Mutating a nanobody against a FAS1 domain-containing protein

The target, a FAS1 domain-containing protein from Sinosporangium: MAGKPVVTAAASSPTLTTFAAAVKRADLTETLNKAKDITVFIPSNEAFSKVPKDKLSQLLGDKQKLTKVLNYHVVEGRKTPDDLKQGTLQTIDGGELITKNENGEITVNDAKVTCGNITTANATVYIIDKVLQPE

The starting nanobody, numbered sequentially along its chain: QVQLVESGGGLVQAGGSLRLSCAASGFKGRIFEDAWYRQAPGKEREWVAAINLRLPYTRYADSVKGRFTISRDNAKNTVYLQMNSLKPEDTAVYYCNVEGGRRGGKPEDYWGQGTQVTVSA

Predicted starting complex, target first:
């Protein structure tokens, strides 16, 4: 992932392909790949599988709604695990994420980070086990 | 209190142009996204265009791409919609939507009163 921008890296990862497709569907690929120093909380394909099939289909069919959900996964700045200790992060959607890091166990709202602090060319990535929903 | 003041609507012949404005005031936090929606008689309100202020980018509905341009004057907290090559199917009430609010909270959606755009054949 280190040599690739964030969406390109996600598209090349076999467990992050749904996220990459969602970003492409929302026409955000270039925006996120060209952004300077962001943090992206990427739901795995397994995380997407927890979304009811009809609700996922509705989300993917509504670009405006999809964009708001995707923006809720993106924060300005590269956030380290220490930055995630007991706090809040304001996303580019404007809503807040509640972060905790207790003994290396990182959560973002009710999602668990399964693999974190992953470096891409323009972003730090935290892979999460649930799709973050604004509100 | 938050106020959104829309202007620039009117009657125009097909192929013509209009520029809509939406001046926002009274926000105590940051504005995160400005958008334009429209609603034709008997139809649901539909999204037209948006500009994100945190990771700057613009987006457009397929039906207006290449014809409409959203822009913003940050000093005036005013968002614009330049509408070119207008068609009768663009006839609708156009609504300004601003997403913003207090520091440290869920942003709220604010809506303008709407401005009528009518495109005659």
């Amino acid at each position: 992932m280190a040599g690739k921008p964030v969406v390109t890296a996600a598209a090349s990862s076999p467990t992050l392909t749904t996220f990459a497709a969602a970003v492409k569907r929302a026409d955000l690929t270039e925006t996120l790949n060209k952004a300077k120093d962001i943090t992206v909380f990427i739901p795995s394909n397994e995380a997407f599988s927890k979304v009811p099939k009809d609700k996922l289909s509705q989300l993917l069919g509504d670009k405006q709604k999809l964009t708001k959900v995707l923006n809720y996964h993106v924060v300005e700045g590269r956030k380290t695990p220490d930055d995630l200790k007991q706090g809040t992060l304001q996303t580019i959607d404007g809503g807040e994420l509640i972060t905790k890091n207790e003994n290396g166990e990182i959560t973002v709202n009710d999602a668990k980070v399964t693999c974190g602090n992953i470096t891409t060319a323009n972003a730090t990535v935290y892979i999460i086990d649930k799709v973050l929903q604004p509100e | 209190q938050v106020q959104l003041v829309e202007s620039g609507g009117g009657l125009v012949q097909a192929g013509g142009s209009l520029r809509l404005s939406c001046a926002a005031s009274g926000f105590k936090g940051r504005i995160f996204e400005d958008a334009w929606y429209r609603q034709a008689p008997g139809k649901e309100r539909e999204w037209v265009a948006a500009i994100n202020l945190r990771l700057p980018y613009t987006r457009y509905a397929d039906s207006v791409k290449g014809r409409f341009t959203i822009s913003r004057d940050n000093a005036k907290n005013t968002v614009y919609l330049q509408m070119n090559s207008l068609k009768p199917e663009d006839t609708a009430v156009y609504y300004c939507n601003v997403e913003g609010g207090r520091r440290g909270g869920k942003p709220e959606d604010y809506w303008g009163q709407g401005t009528q755009v009518t495109v005659s054949a």

Every structure and outcome here is a model's prediction, not an experimental result.

Trial 1. Problem: Binder N52, in CDR2, hydrogen-bonds to the backbone of target I92. Does N52S improve predicted affinity? Solution: No, predicted affinity drops, and the starting design remains the parent. The model cannot place the mutant with confidence. Serine may be too short to keep the bond or fill the space.

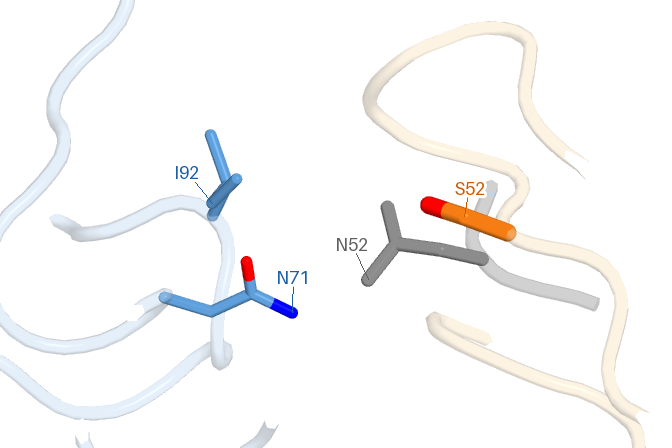
N52S beside target N71 and I92, with the old side chain gray, the new one orange and target residues blue. The close-ups each come from a single predicted structure, whose polar contacts are dashed; the description keeps to bonds found in a majority of the models.

Trial 2. Problem: How does N52V, which removes that same bonding side chain, compare with the parent? Solution: It probably outperforms the parent, and replaces it. V52 only grazes target N71 and I92. Binder R54 gains contact with target E76 and a hydrogen bond to Q90, while binder L55 leaves target T31. A branched, nonpolar residue may seat the loop better than either polar one.

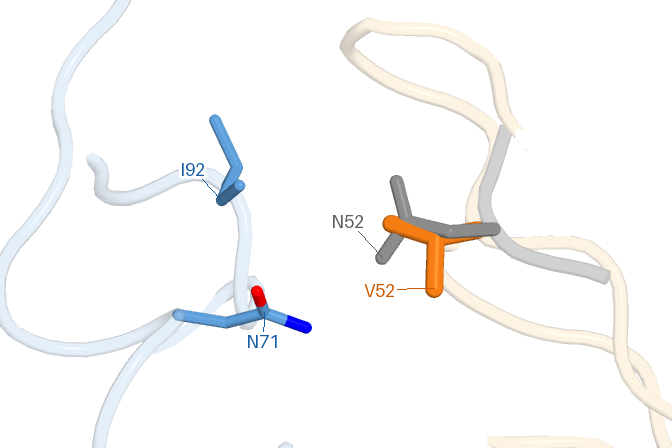
N52V beside target N71 and I92.

Trial 3. Problem: Binder G104, in CDR3, brushes target E96. Is predicted binding weaker or stronger with G104R? Solution: Neither, so the parent stays. R104 also just brushes E96, and its positive charge apparently finds no firm partner.

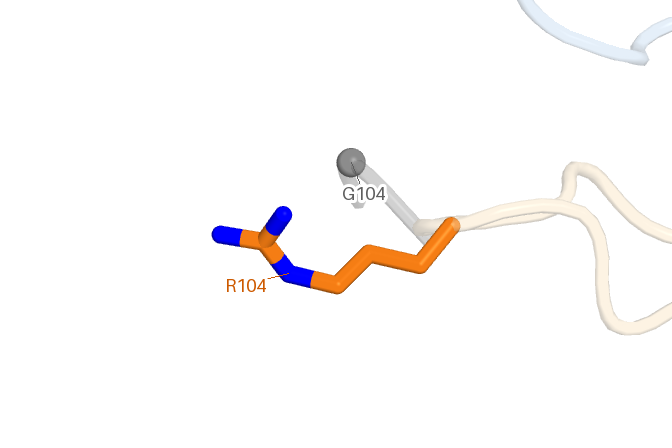
G104R, with the old binder overlaid on the new pose and no target residue near enough to draw.

Trial 4. Problem: Binder E33, in CDR1, hydrogen-bonds to target Q64 and forms a salt bridge with K68. Does E33F compromise predicted binding? Solution: No, it roughly matches the parent, which is kept. F33 rests against Q64, and binder R59 shifts from target T67 to D27. The ring's packing may offset the lost polar bonds.

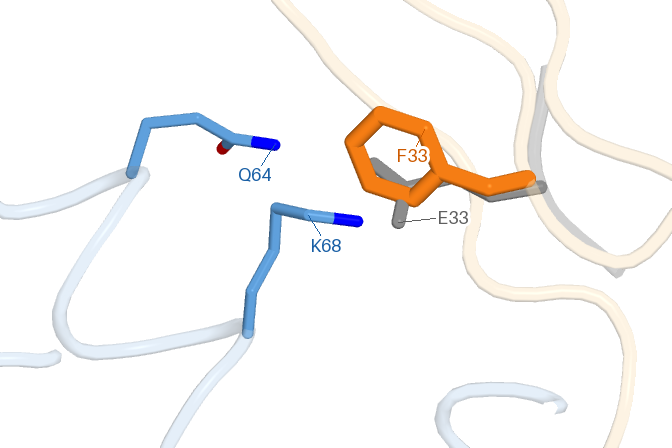
E33F with target Q64 and K68.

Trial 5. Problem: Binder F32, in CDR1, lies against target Q90 and G94, and binder G104 skims target E96. Is the predicted effect of F32L with G104N enhancing, neutral or detrimental? Solution: Detrimental, and both are discarded. No reliable pose emerges. Leucine may cover the target's strands less well than a flat ring, but the mutations cannot be separated.

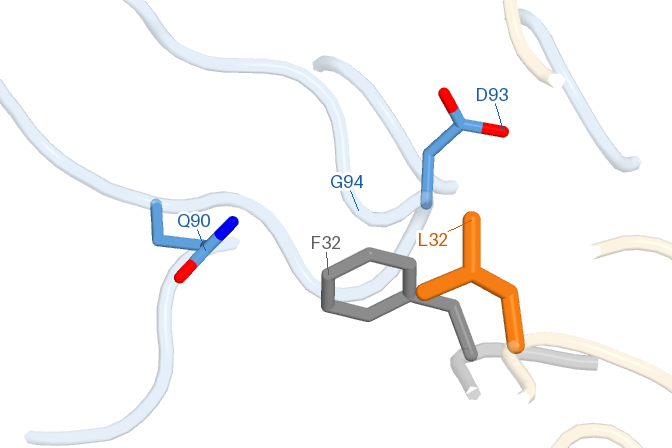
F32L with target Q90, D93 and G94.

Trial 6. Problem: In CDR2, binder Y57 contacts target L28 and T31 and hydrogen-bonds to N71. Binder R59 lies along target T67, hydrogen-bonding to it and to Q64. Do Y57F and R59E together improve predicted affinity? Solution: No, it falls, and the parent stands. The pose is uncertain. Losing the tyrosine hydroxyl could be responsible, as could placing an acid near target D27.

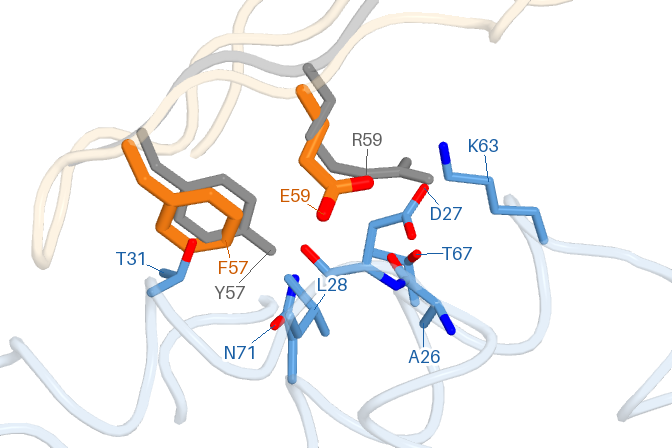
Y57F and R59E amid target D27, L28, T31, K63, T67 and N71.

Trial 7. Problem: Binder F32 covers target Q90 and G94, while binder Y57 meets target L28, T31 and N71. How does F32S with Y57I compare with the parent? Solution: It probably underperforms by a wide margin and is dropped. The model finds no convincing pose. Removing both rings plausibly weakens two separate patches, in unknown proportions.

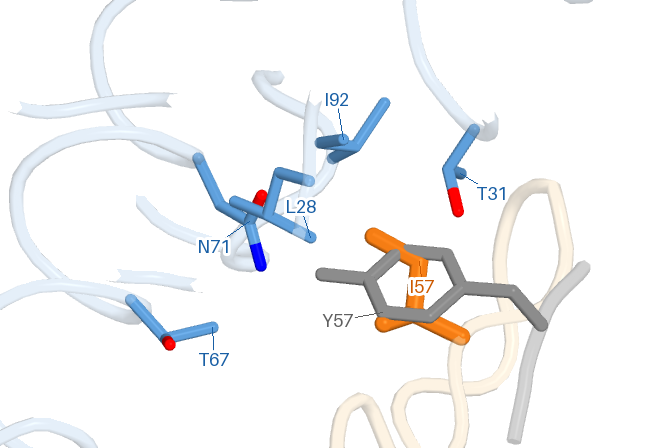
Y57I with target L28, T31, T67, N71 and I92.

Trial 8. Problem: Binder R59 bonds to target Q64 and T67, whereas binder R103, in CDR3, has no lasting contact. Is predicted binding weaker or stronger with R59H and R103K? Solution: Stronger, and both join the parent. H59 rests on T67 without arginine's hydrogen bonds, K103 stays free, and the backbone of binder Y60 gains a hydrogen bond to target K63. A compact ring may let the framework approach this helix, though neither mutation is tested alone.

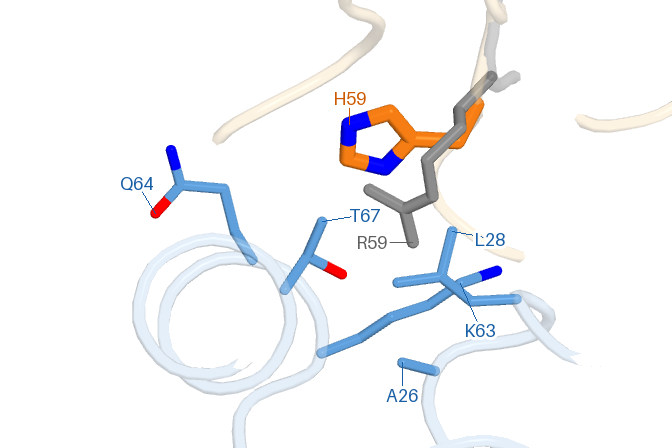
R59H with target L28, K63, Q64 and T67.

Trial 9. Problem: Binder Y57 sits against target L28 and T31 and bonds to N71. Does Y57K compromise predicted binding? Solution: Yes, severely, so tyrosine stays. No trustworthy pose results. This single mutation shows that the position matters, probably because a flexible, charged chain cannot reproduce the ring's packing and its hydroxyl's bond.

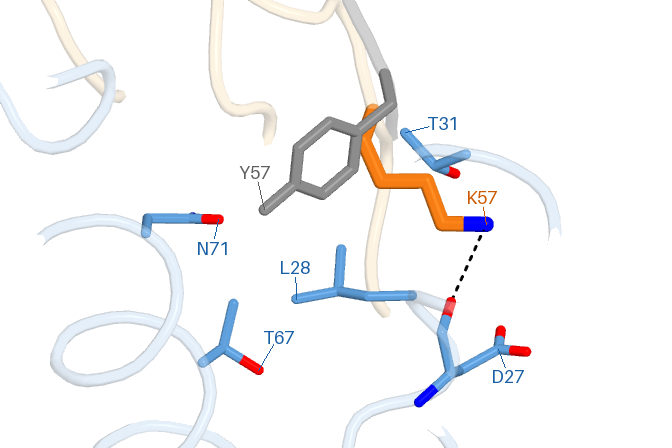
Y57K with target D27, L28, T31, T67 and N71.

Trial 10. Problem: Binder V52 lightly touches target N71 and I92. Is the predicted effect of the reversion V52N enhancing, neutral or detrimental? Solution: Detrimental, so valine remains. The bond to the I92 backbone returns, as does binder L55's contact with target T31. However, binder E33 loses its salt bridge to target K68, and binder R54 its bond to target Q90. Asparagine's bond seems to come at its neighbours' expense.

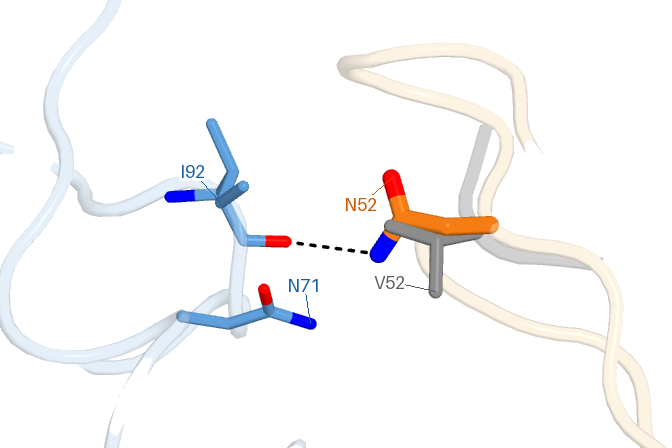
V52N beside target N71 and I92.

Trial 11. Problem: Binder E99, in CDR3, forms a salt bridge with target K68 but lies near the similarly charged D93. Binder G104 now has no stable contact. Do E99Q and G104R improve predicted affinity? Solution: Yes, it rises, and both are carried forward. Q99 hydrogen-bonds to K68, and R104 leans on target E96. The neutral amide plausibly keeps a partner while easing repulsion from D93. G104R alone was neutral in an earlier parent, which points toward E99Q without proving it.

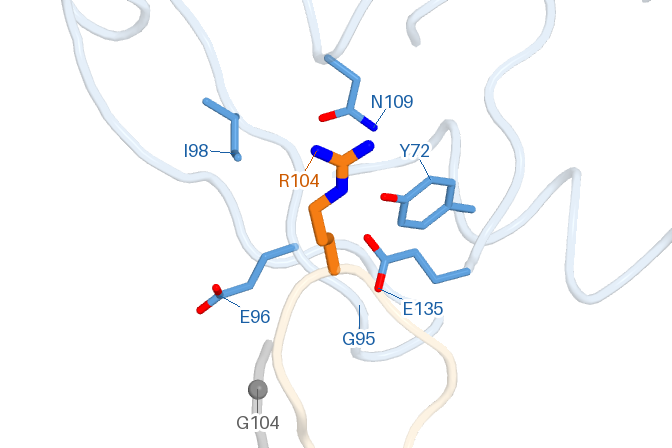
G104R, with the old binder overlaid on the new pose, near target Y72, G95, E96, I98, N109 and E135.

Trial 12. Problem: Binder G105, in CDR3, grazes target E135. How does G105A compare with the parent? Solution: It probably underperforms, and glycine is kept. A105 makes no consistent contact. The contacts explain little here, though the loop may need glycine's flexibility.

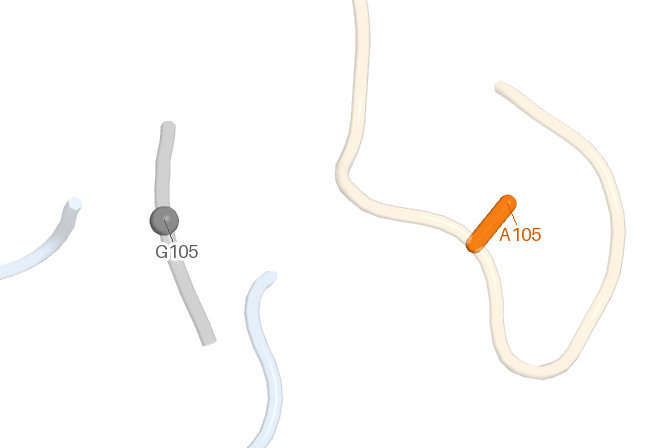
G105A, with the old binder overlaid on the new pose and no target residue within drawing range.

Trial 13. Problem: Binder R54, in CDR2, contacts target E76 and I92, with a salt bridge to E76 and a hydrogen bond to Q90. Binder L55 also touches I92. Is predicted binding weaker or stronger with R54S and L55V? Solution: Much weaker, and the parent is unchanged. Both smaller residues still reach I92, and S54 touches E76, but the salt bridge and hydrogen bond vanish. That loss is a likely cause, although L55V may contribute.

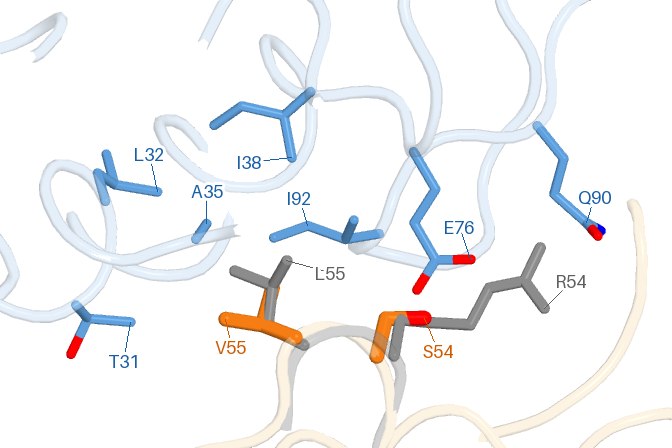
R54S and L55V with target T31, A35, E76, Q90 and I92.

Trial 14. Problem: Does R54H, changing only the binder arginine that bonds to target E76 and Q90, compromise predicted binding? Solution: Yes, so arginine stays. Like serine, histidine touches target E76 and I92 but makes neither polar bond. The site appears to need arginine's reach and positive charge.

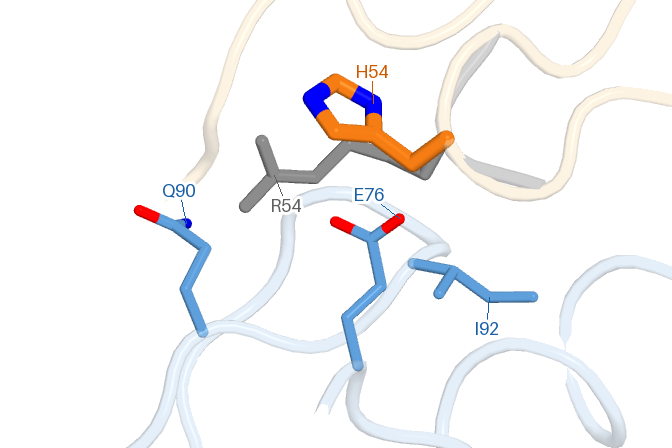
R54H with target E76, Q90 and I92.

Trial 15. Problem: Binder Y57 contacts target L28, T31 and T67 and bonds to N71, while binder G101, in CDR3, skims target Q90 and G94. Is the predicted effect of Y57R with G101L enhancing, neutral or detrimental? Solution: Strongly detrimental, and neither is kept. The binder cannot be placed reliably. The result echoes Y57K, though leucine might also crowd CDR3.

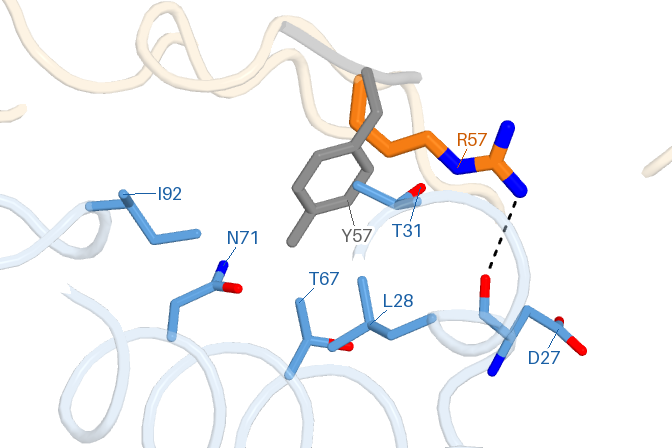
Y57R with target D27, L28, T31, T67, N71 and I92.

Trial 16. Problem: Binder E33 pairs with target K68, and binder R104 rests on target E96. Do E33T and R104A improve predicted affinity? Solution: No, it declines, and the parent holds. T33 has no persistent contact, and A104 only brushes E96. Unlike the earlier phenylalanine, threonine seems to offer nothing in exchange for the salt bridge, but either mutation could be responsible.

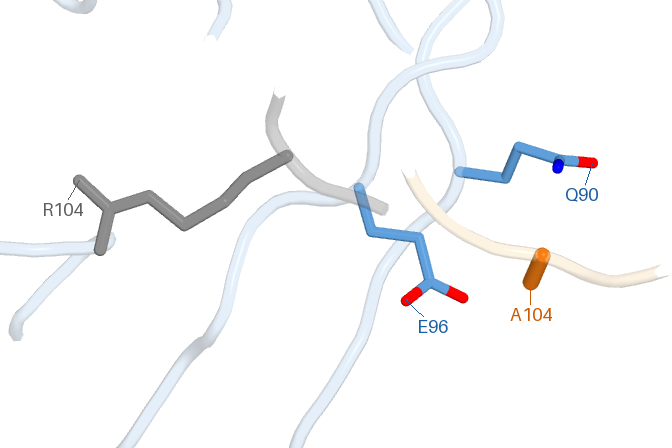
R104A, with the old binder overlaid on the new pose, near target Q90 and E96.

Trial 17. Problem: Binder R102, in CDR3, makes a backbone-to-backbone hydrogen bond with target G94. How does R102Y compare with the parent? Solution: It probably outperforms the parent and is adopted. Y102 keeps that bond, adds a backbone bond with target E96, hydrogen-bonds to D93, and lies against D93, G94, G95 and P134. Binder Q99 also gains a bond to the D93 backbone. The glycines likely leave a flat surface that suits a ring.

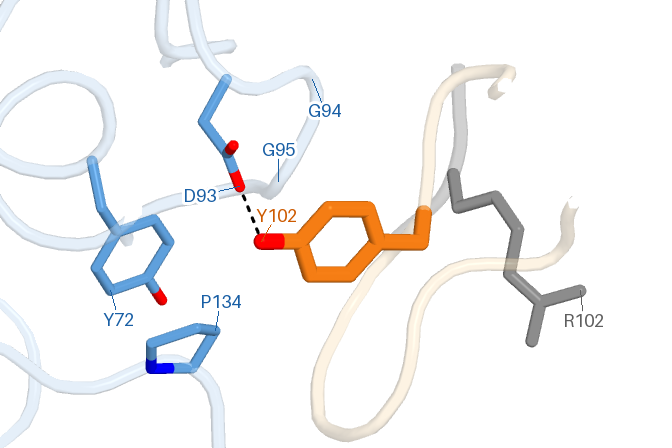
R102Y with target Y72, D93, G94, G95 and P134.

The best design carries N52V, R59H, E99Q, R102Y, R103K and G104R. Its modelled interface is confident, and it is predicted to bind far better than the start: QVQLVESGGGLVQAGGSLRLSCAASGFKGRIFEDAWYRQAPGKEREWVAAIVLRLPYTHYADSVKGRFTISRDNAKNTVYLQMNSLKPEDTAVYYCNVQGGYKRGKPEDYWGQGTQVTVSA

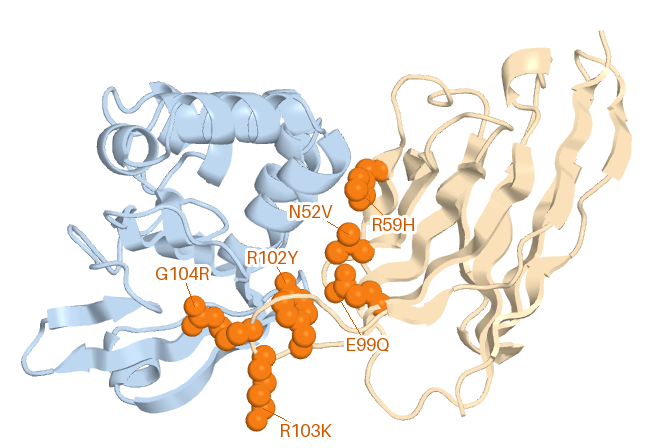
The final complex, with the target pale blue, the binder pale orange and side chains that differ from the start as orange spheres.

What does this target want? The predictions favor aromatic rings on two patches. Binder Y57 meets the helical residues L28, T31 and N71 of the target, and binder Y102 covers target D93 to G95, with F32 alongside, though F32 is never mutated alone. Between the patches, they favor arginine at binder 54 for target E76, and a compact nonpolar valine at binder 52, with L55 against target I92.

With less certainty, since they arrive in pairs, the predictions favor histidine at binder 59 against target T67 and neutral glutamine at binder 99 between target K68 and D93. Binder 33 accepts either an acid facing target K68 or a ring against Q64. They disfavor replacing binder Y57, especially with a positive residue, shortening R54, putting serine or asparagine at 52, and exchanging G105 for alanine.